# Mutating a minibinder against nucleoside diphosphate kinase regulator

Target, the nucleoside diphosphate kinase regulator of Gammaproteobacteria: MPFPRSVLLGQQDLNRIEALLRRSKADDYRQLFDELDAATVMPDHLLPRDVVVMNSRVTFVDLDTGFESAVKLVYPDEAGAAAGNVSILAPVGAALLGLRVGESIEWPLPGGGRRRLEVVSQERQ

Starting binder, an 88-residue helical minibinder: PSEEEEIAKVLEELMDELGRKYGGDPIGRAIMRAIWDYLLLAQRIIELIRMARERGEDVAEEIRELRERLREKLEEIRRLLRELEREQ

Modelled complex:
């Protein structure tokens, strides 16, 4: 993509993600870096309630099949705690941050397939 | 491609079939959920290997644990598929 997407982001999440990226190889996380650089940052309590933040549980629907699924967006040290946890460092994790209800994500799968999923809800935890 | 990726490809195709034919069936939905869980675990393994290679970290035990969870999920999928077939 020639443009990073613009997202709303809470200050605490920005601070924690930046600290994580300082320990990481930049070439592997360029899209996340670019998203953070383009983000509109605000105090966490001012974020609209439908914006995905760190530790959100996000529920999707595949509009073609009606299949519902859920993931939780987490920091890497929590990614192994449950099957539905997705690390912010994974490409799809970076794409989840800042999504809003009604927006869609194209989810790449490990076998080479893709799912087009629409956010139907998110719940901060 | 790794074994996890090869199995994932088969399961992704199965999930498409289940969505078309059994999207309203409770067992069909349970299989799709189990496949989704498998795919997320497989993705976690792939990312963990990538991170470990780049950072020189030893993650062998975590990968072994994740692979055991993958095997358990695959057994669950197989059991549910047999249940779905008996419904027919």
């Amino acid at each position: 993509m020639p443009f990073p997407r613009s997202v709303l982001l809470g200050q605490q999440d920005l601070n924690r993600i930046e600290a994580l990226l300082r320990r990481s190889k930049a070439d592997d996380y360029r899209q996340l870096f670019d998203e953070l650089d383009a983000a509109t940052v605000m105090p966490d309590h001012l974020l609209p309630r439908d914006v995905v933040v760190m530790n959100s549980r996000v529920t999707f629907v595949d509009l073609d099949t009606g299949f519902e699924s859920a993931v939780k967006l987490v920091y890497p040290d929590e990614a192994g705690a449950a099957a539905g946890n997705v690390s912010i460092l994974a490409p799809v994790g970076a794409a989840l941050l800042g999504l809003r209800v009604g927006e869609s994500i194209e989810w790449p799968l490990p076998g080479g397939g893709r799912r087009r999923l629409e956010v139907v809800s998110q719940e901060r935890q | 491609p790794s074994e996890e990726e090869e199995i994932a490809k088969v399961l992704e195709e199965l999930m498409d079939e289940l969505g078309r034919k059994y999207g309203g069936d409770p067992i069909g939905r349970a299989i799709m959920r189990a496949i989704w869980d498998y795919l997320l675990l497989a993705q976690r393994i792939i990312e963990l290997i990538r991170m470990a290679r780049e950072r020189g970290e030893d993650v062998a035990e975590e990968i072994r644990e994740l692979r055991e969870r993958l095997r358990e999920k695959l057994e669950e999928i197989r059991r549910l598929l047999r249940e779905l077939e008996r419904e027919q």

The site combines a strand surface, including target F67, W107 and R115, with the loop at target P110 and G111. Binder helix 1 lies against this loop, and its D16 forms a salt bridge with target R115. Helix 2 sets W36 against target F67 and W107. Residues belong to the binder unless marked as the target's. All structures and effects on binding come from computation, not measurement.

1. A8Y+M15F improves predicted binding over the starting design. In helix 1, Y8 keeps alanine's contact with target P110 and extends to target G111. F15 still lies against target R115 and also reaches target F67. Both rings plausibly cover more surface, though their contributions cannot be separated. This variant becomes the reference, the best design so far, on which further mutations are made.

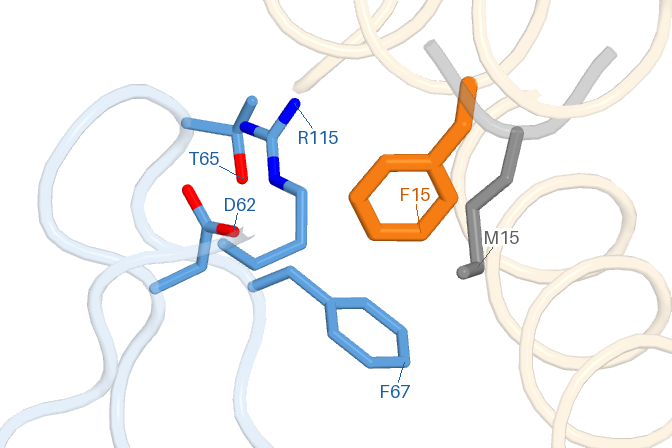
M15F, with the old side chain in gray, the new in orange, and target D62, T65, F67 and R115 in blue. Each close-up shows one of several predicted models, with close polar atoms joined by dashes; only those that persist from model to model count as bonds in the text.

2. M32R+Q43E is predicted to strengthen binding and becomes the reference. Both sit in helix 2, and the pose shifts. R32 keeps methionine's contact with target F67 and trades target T65 for a salt bridge to target D64, despite the nearby positive charge of target R115. Q43 only grazed target P108–P110, whereas E43 nestles against target A90, P91, V92 and W107, hydrogen bonding to target W107 and the target V92 backbone. Either new polar anchor could explain the gain.

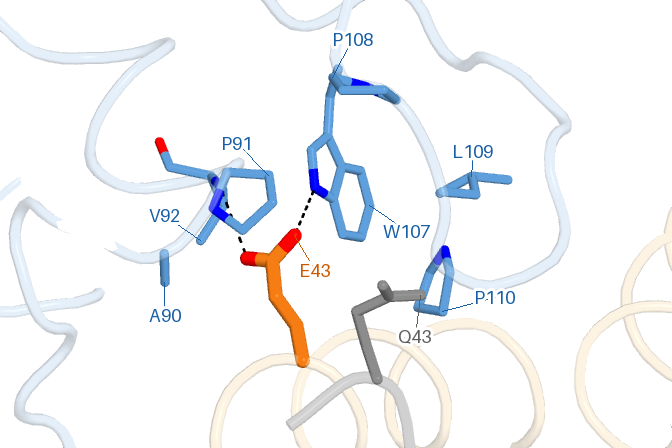
Q43E among target A90–V92 and W107–P110.

3. With E5R+D25N+D37E, predicted binding is greatly reduced. Position 5 goes from no stable contact to brushing target P110–G112, loop position 25 stays off the target, and position 37 loses a faint touch on target S69. Elsewhere, R29 lets go of target T65 and F67, and the R32 salt bridge breaks. The mutated residues' own contacts do not explain so large a drop.

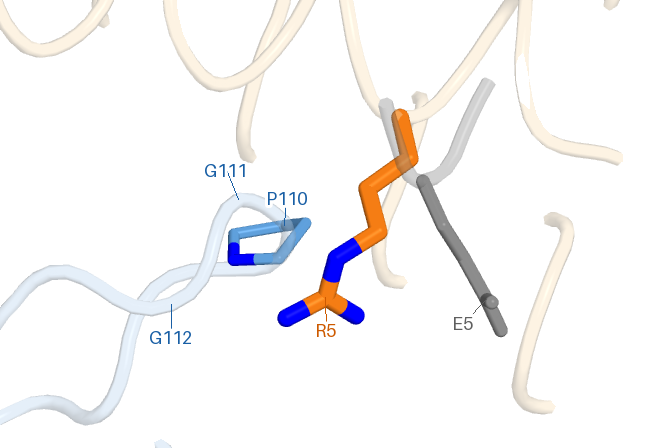
E5R beside target P110, G111 and G112.

4. Y8A+G19R is predicted to be very harmful, and no reliable model of the complex emerges. Y8 had rested on target P110, while G19 in helix 1 had no lasting contact. A bulky cation might crowd the interface, but without a pose this is conjecture.

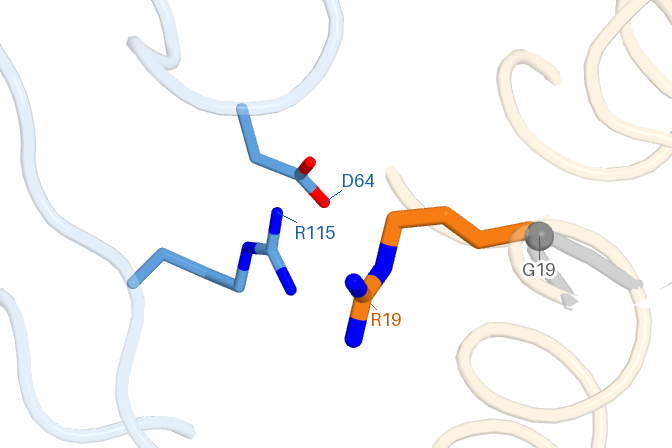
G19R, overlaid on the reference pose, with target D64 and R115.

5. R32N+R33K is predicted to weaken binding. Both residues still meet target F67, but neutral N32 forms no salt bridge with target D64, and K33 lacks arginine's hydrogen bonds to target S69 and the target E68 backbone. R29 also disengages. Packing alone seems a poor substitute for polar links along this strand.

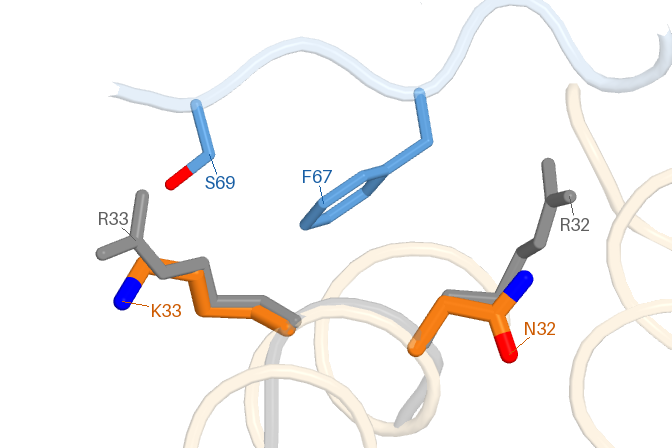
R32N+R33K near target F67 and S69, with the old binder overlaid on the new pose.

6. F15D+R29L reduces predicted binding. D15 exchanges the ring's packing for a salt bridge with target R115, while sitting near the like charge of target D64. L29 cannot supply arginine's hydrogen bond to the target T65 backbone and hardly reaches target F67. The new ion pair apparently fails to cover these losses.

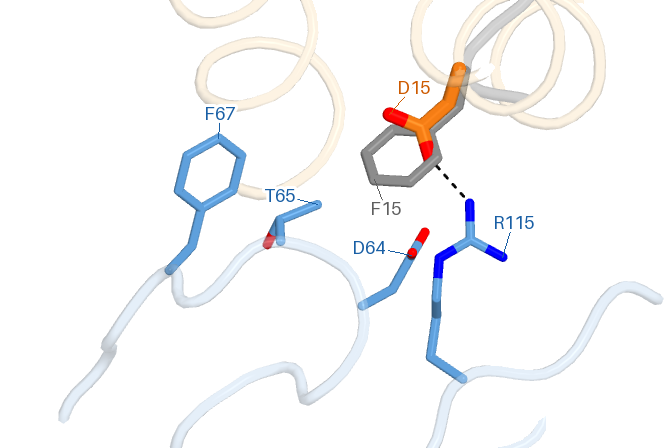
F15D with target D64, T65, F67 and R115.

7. E5R+G28A+R78L leaves predicted binding essentially unchanged, and the reference stays. R5 only skims target P110 and G111. Position 28 in helix 2 and position 78 in helix 3 make no stable target contact before or after, which probably accounts for the tolerance.

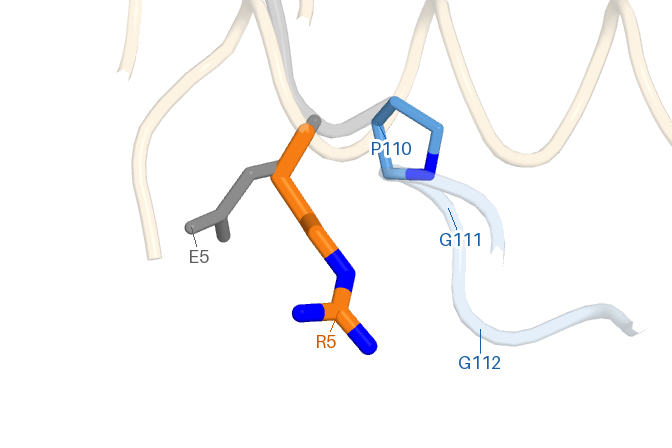
E5R near target P110–G112.

8. Y8W+I46F is predicted to weaken binding sharply. W8 rests on target P110 as tyrosine did, but F46 in helix 2 largely loses isoleucine's contact with that proline. The R29 contacts and R32 salt bridge also disappear. Larger rings around the target loop may displace the binder, though neither mutation is tested alone.

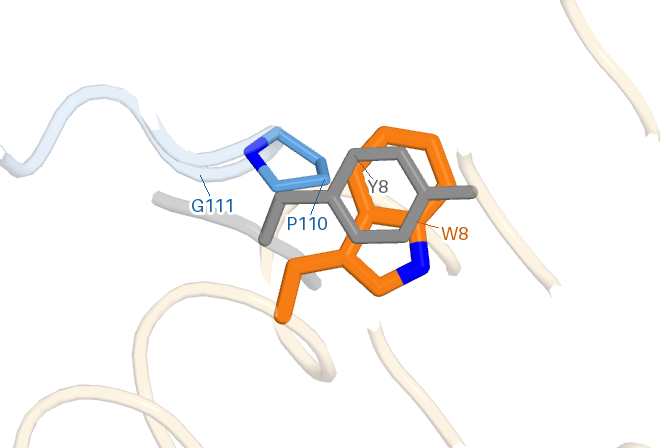
Y8W beside target P110 and G111.

9. For W36K+E62L, predicted binding is greatly reduced, and the binder cannot be placed with confidence. W36 had covered target F60, D62, F67 and W107, whereas E62 in helix 3 met only target G80. Putting a flexible charge in place of the indole on this largely aromatic patch is the likelier cause.

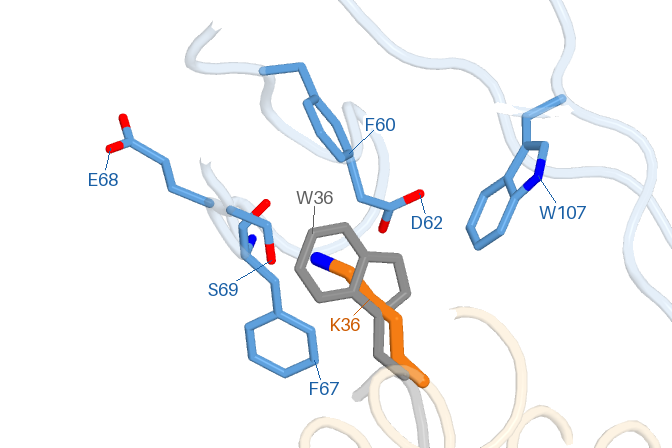
W36K, overlaid on the reference pose, with target F60, D62, F67 and W107.

10. R32V+R33S+L39F is predicted to be very harmful. V32 keeps target F67 but loses the salt bridge, and short S33 gives up arginine's hydrogen bonds and most of its packing. In the same helix, F39 meets target W107 and L109 instead of target P110. As in variant 5, the loss of both arginines may matter.

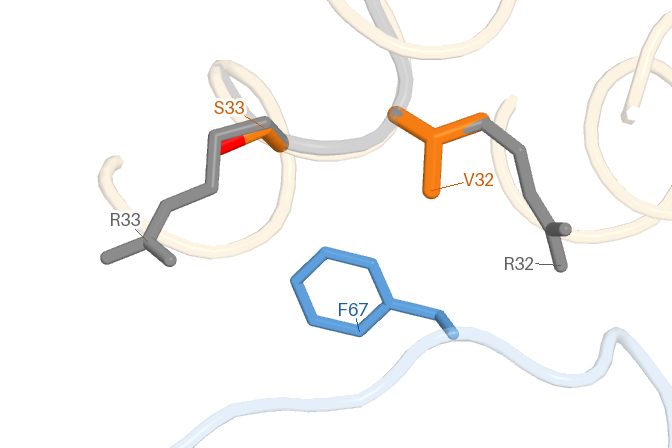
R32V+R33S by target F67, with the old binder overlaid on the new pose.

11. F15Y+I46E+E54A strongly reduces predicted binding. Y15 hydrogen bonds to target D62 but leaves target T65 and F67, and E46 abandons target P110. A54, late in helix 2, removes a like charge near target D28. Any relief there seems outweighed by lost nonpolar packing and the accompanying loss of the R29 contacts and R32 salt bridge.

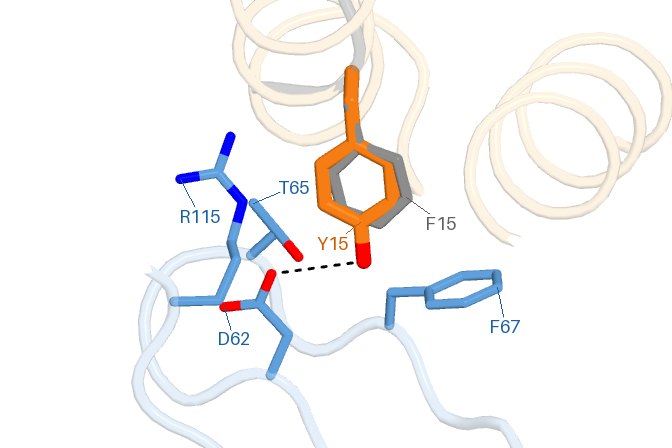
F15Y with target D62, T65, F67 and R115, the old binder overlaid on the new pose.

12. R44E+E54D+E62R is predicted to weaken binding greatly. R44 in helix 2 had hydrogen bonded to the backbone of target A82, A83 and N85, while E44 merely rests on target A79. A carboxylate cannot donate to backbone carbonyls, which may explain part of the drop. D54 remains near the like charge of target D28, and R62 loosens the contact with target G80.

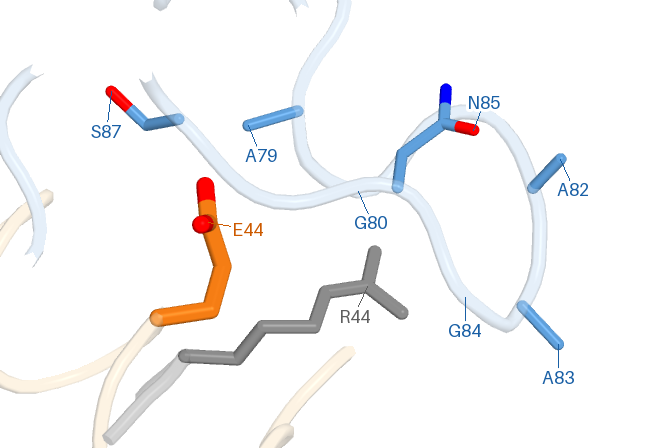
R44E beside target A79, A82, A83 and N85.

13. Y8S+R33F+D37S leaves predicted binding much reduced, with no trustworthy pose. Phenylalanine cannot reproduce the hydrogen bonds of R33 to target E68 and S69. The serines replace a ring on target P110 and an acid that grazed target S69. Which change matters most is unresolved.

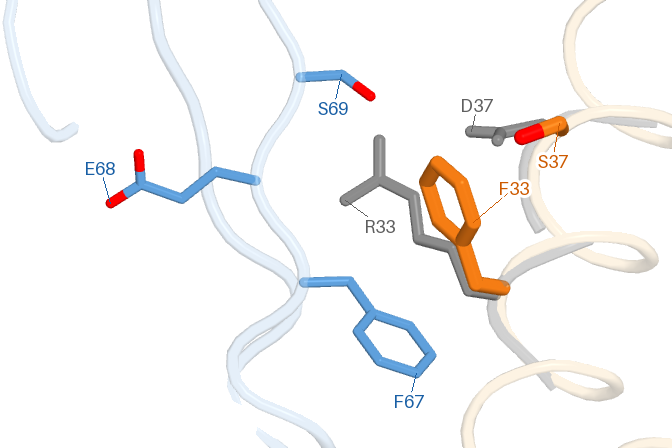
R33F+D37S, overlaid on the reference pose, with target F67, E68 and S69.

14. E5R+Y8A+E62A is predicted to be helpful and becomes the reference. Where E5 had no stable contact, R5 hydrogen bonds to the target P110 backbone. A8 and A62 preserve packing on target P110 and G80, respectively, and R50 gains a bond to the target D28 backbone. R5 only brushed the loop alongside Y8 in variants 3 and 7, so alanine may give it room. The result also makes G19R the stronger suspect in variant 4.

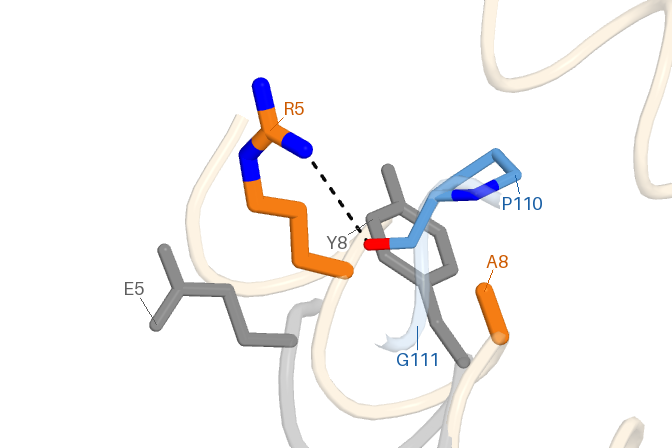
E5R+Y8A beside target P110 and G111.

15. With R5F+R32I+R44F, predicted binding is sharply reduced. All three still touch the target: F5 at target P110 and G111, I32 at target F67, and F44 at target A79 and G80. However, the arginines' backbone hydrogen bonds and salt bridge are gone, suggesting that hydrophobic contact does not replace them.

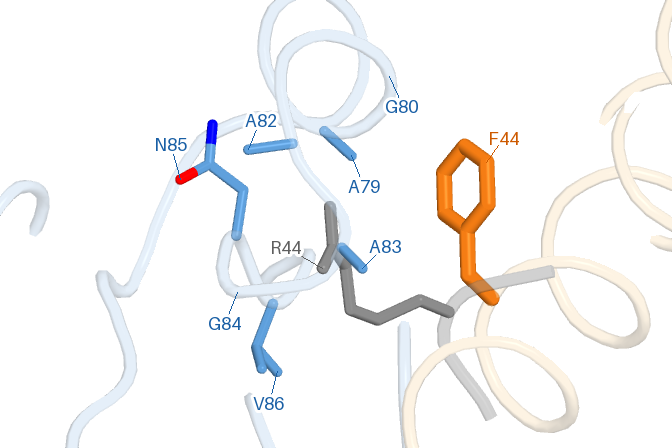
R44F with target A79, G80 and A82–V86.

16. A8G+D16A is predicted to be harmful. G8 retains little of alanine's packing on target P110, and A16 loses the salt bridge to target R115. The R5 hydrogen bond and R32 salt bridge lapse too. Glycine may additionally loosen helix 1.

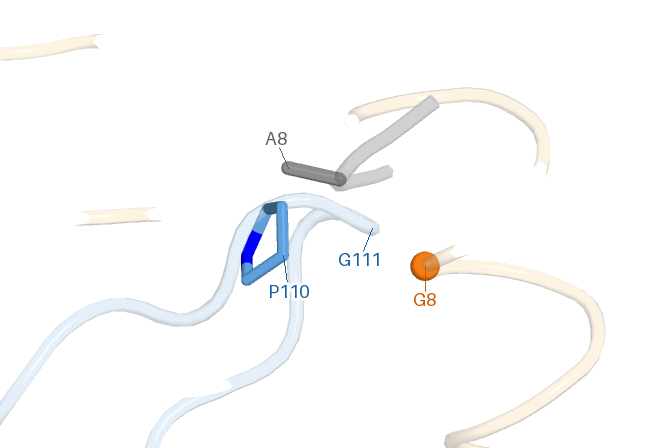
A8G next to target P110 and G111.

17. D16W+R32W+R44N is predicted to weaken binding severely. W32 spreads over target D62 and F67–S69, and N44 finds backbone hydrogen bonds at target A79, N85 and S87, giving up those at target A82 and A83. W16 scarcely reaches target R115. Losing the salt bridges at both 16 and 32 plausibly costs more than the added packing returns.

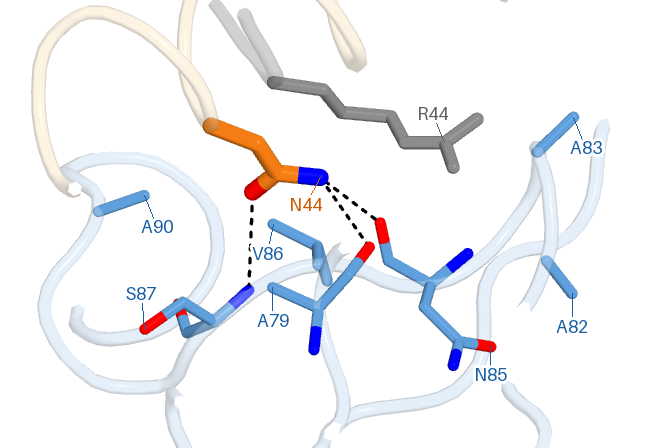
R44N among target A79, A82, A83, N85 and S87.

The best design is variant 14, which carries E5R+M15F+M32R+Q43E+E62A relative to the start. Its predicted binding is greatly improved, and its interface is modelled with confidence.

Final sequence: PSEEREIAKVLEELFDELGRKYGGDPIGRAIRRAIWDYLLLAERIIELIRMARERGEDVAEAIRELRERLREKLEEIRRLLRELEREQ

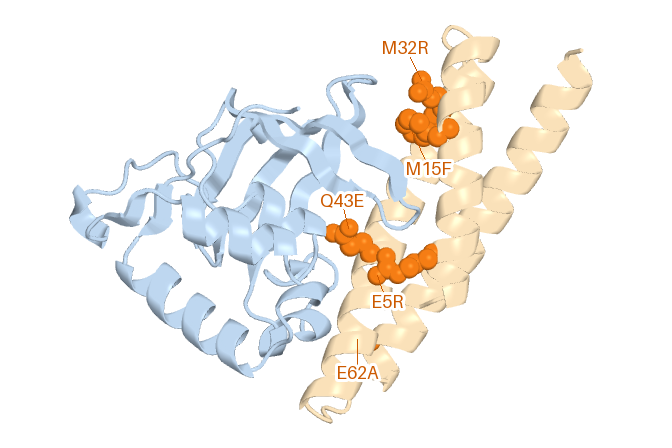
The final complex, with the target in pale blue, the binder in pale orange, and side chains that differ from the start as orange spheres.

The predictions favor a nonpolar center surrounded by specific polar contacts, although the grouped mutations make individual roles inferences. In the center, aromatic W36 and F15 share target F67, with W36 and L40 also covering target F60 and W107. Around target P110, the favored side chains are small at 8 and aliphatic at 39 and 46.

Among polar residues, they favor glutamate at 43 for target V92 and W107, aspartate at 16 for target R115, and arginine at 32 for target D64. Arginines at 5, 29, 33 and 44 reach the target backbone, as does the untested E12. The changes to avoid are charges at 15, 36 or 46, larger rings placed together around target P110, and exchanging salt bridges or backbone hydrogen bonds for hydrophobic bulk.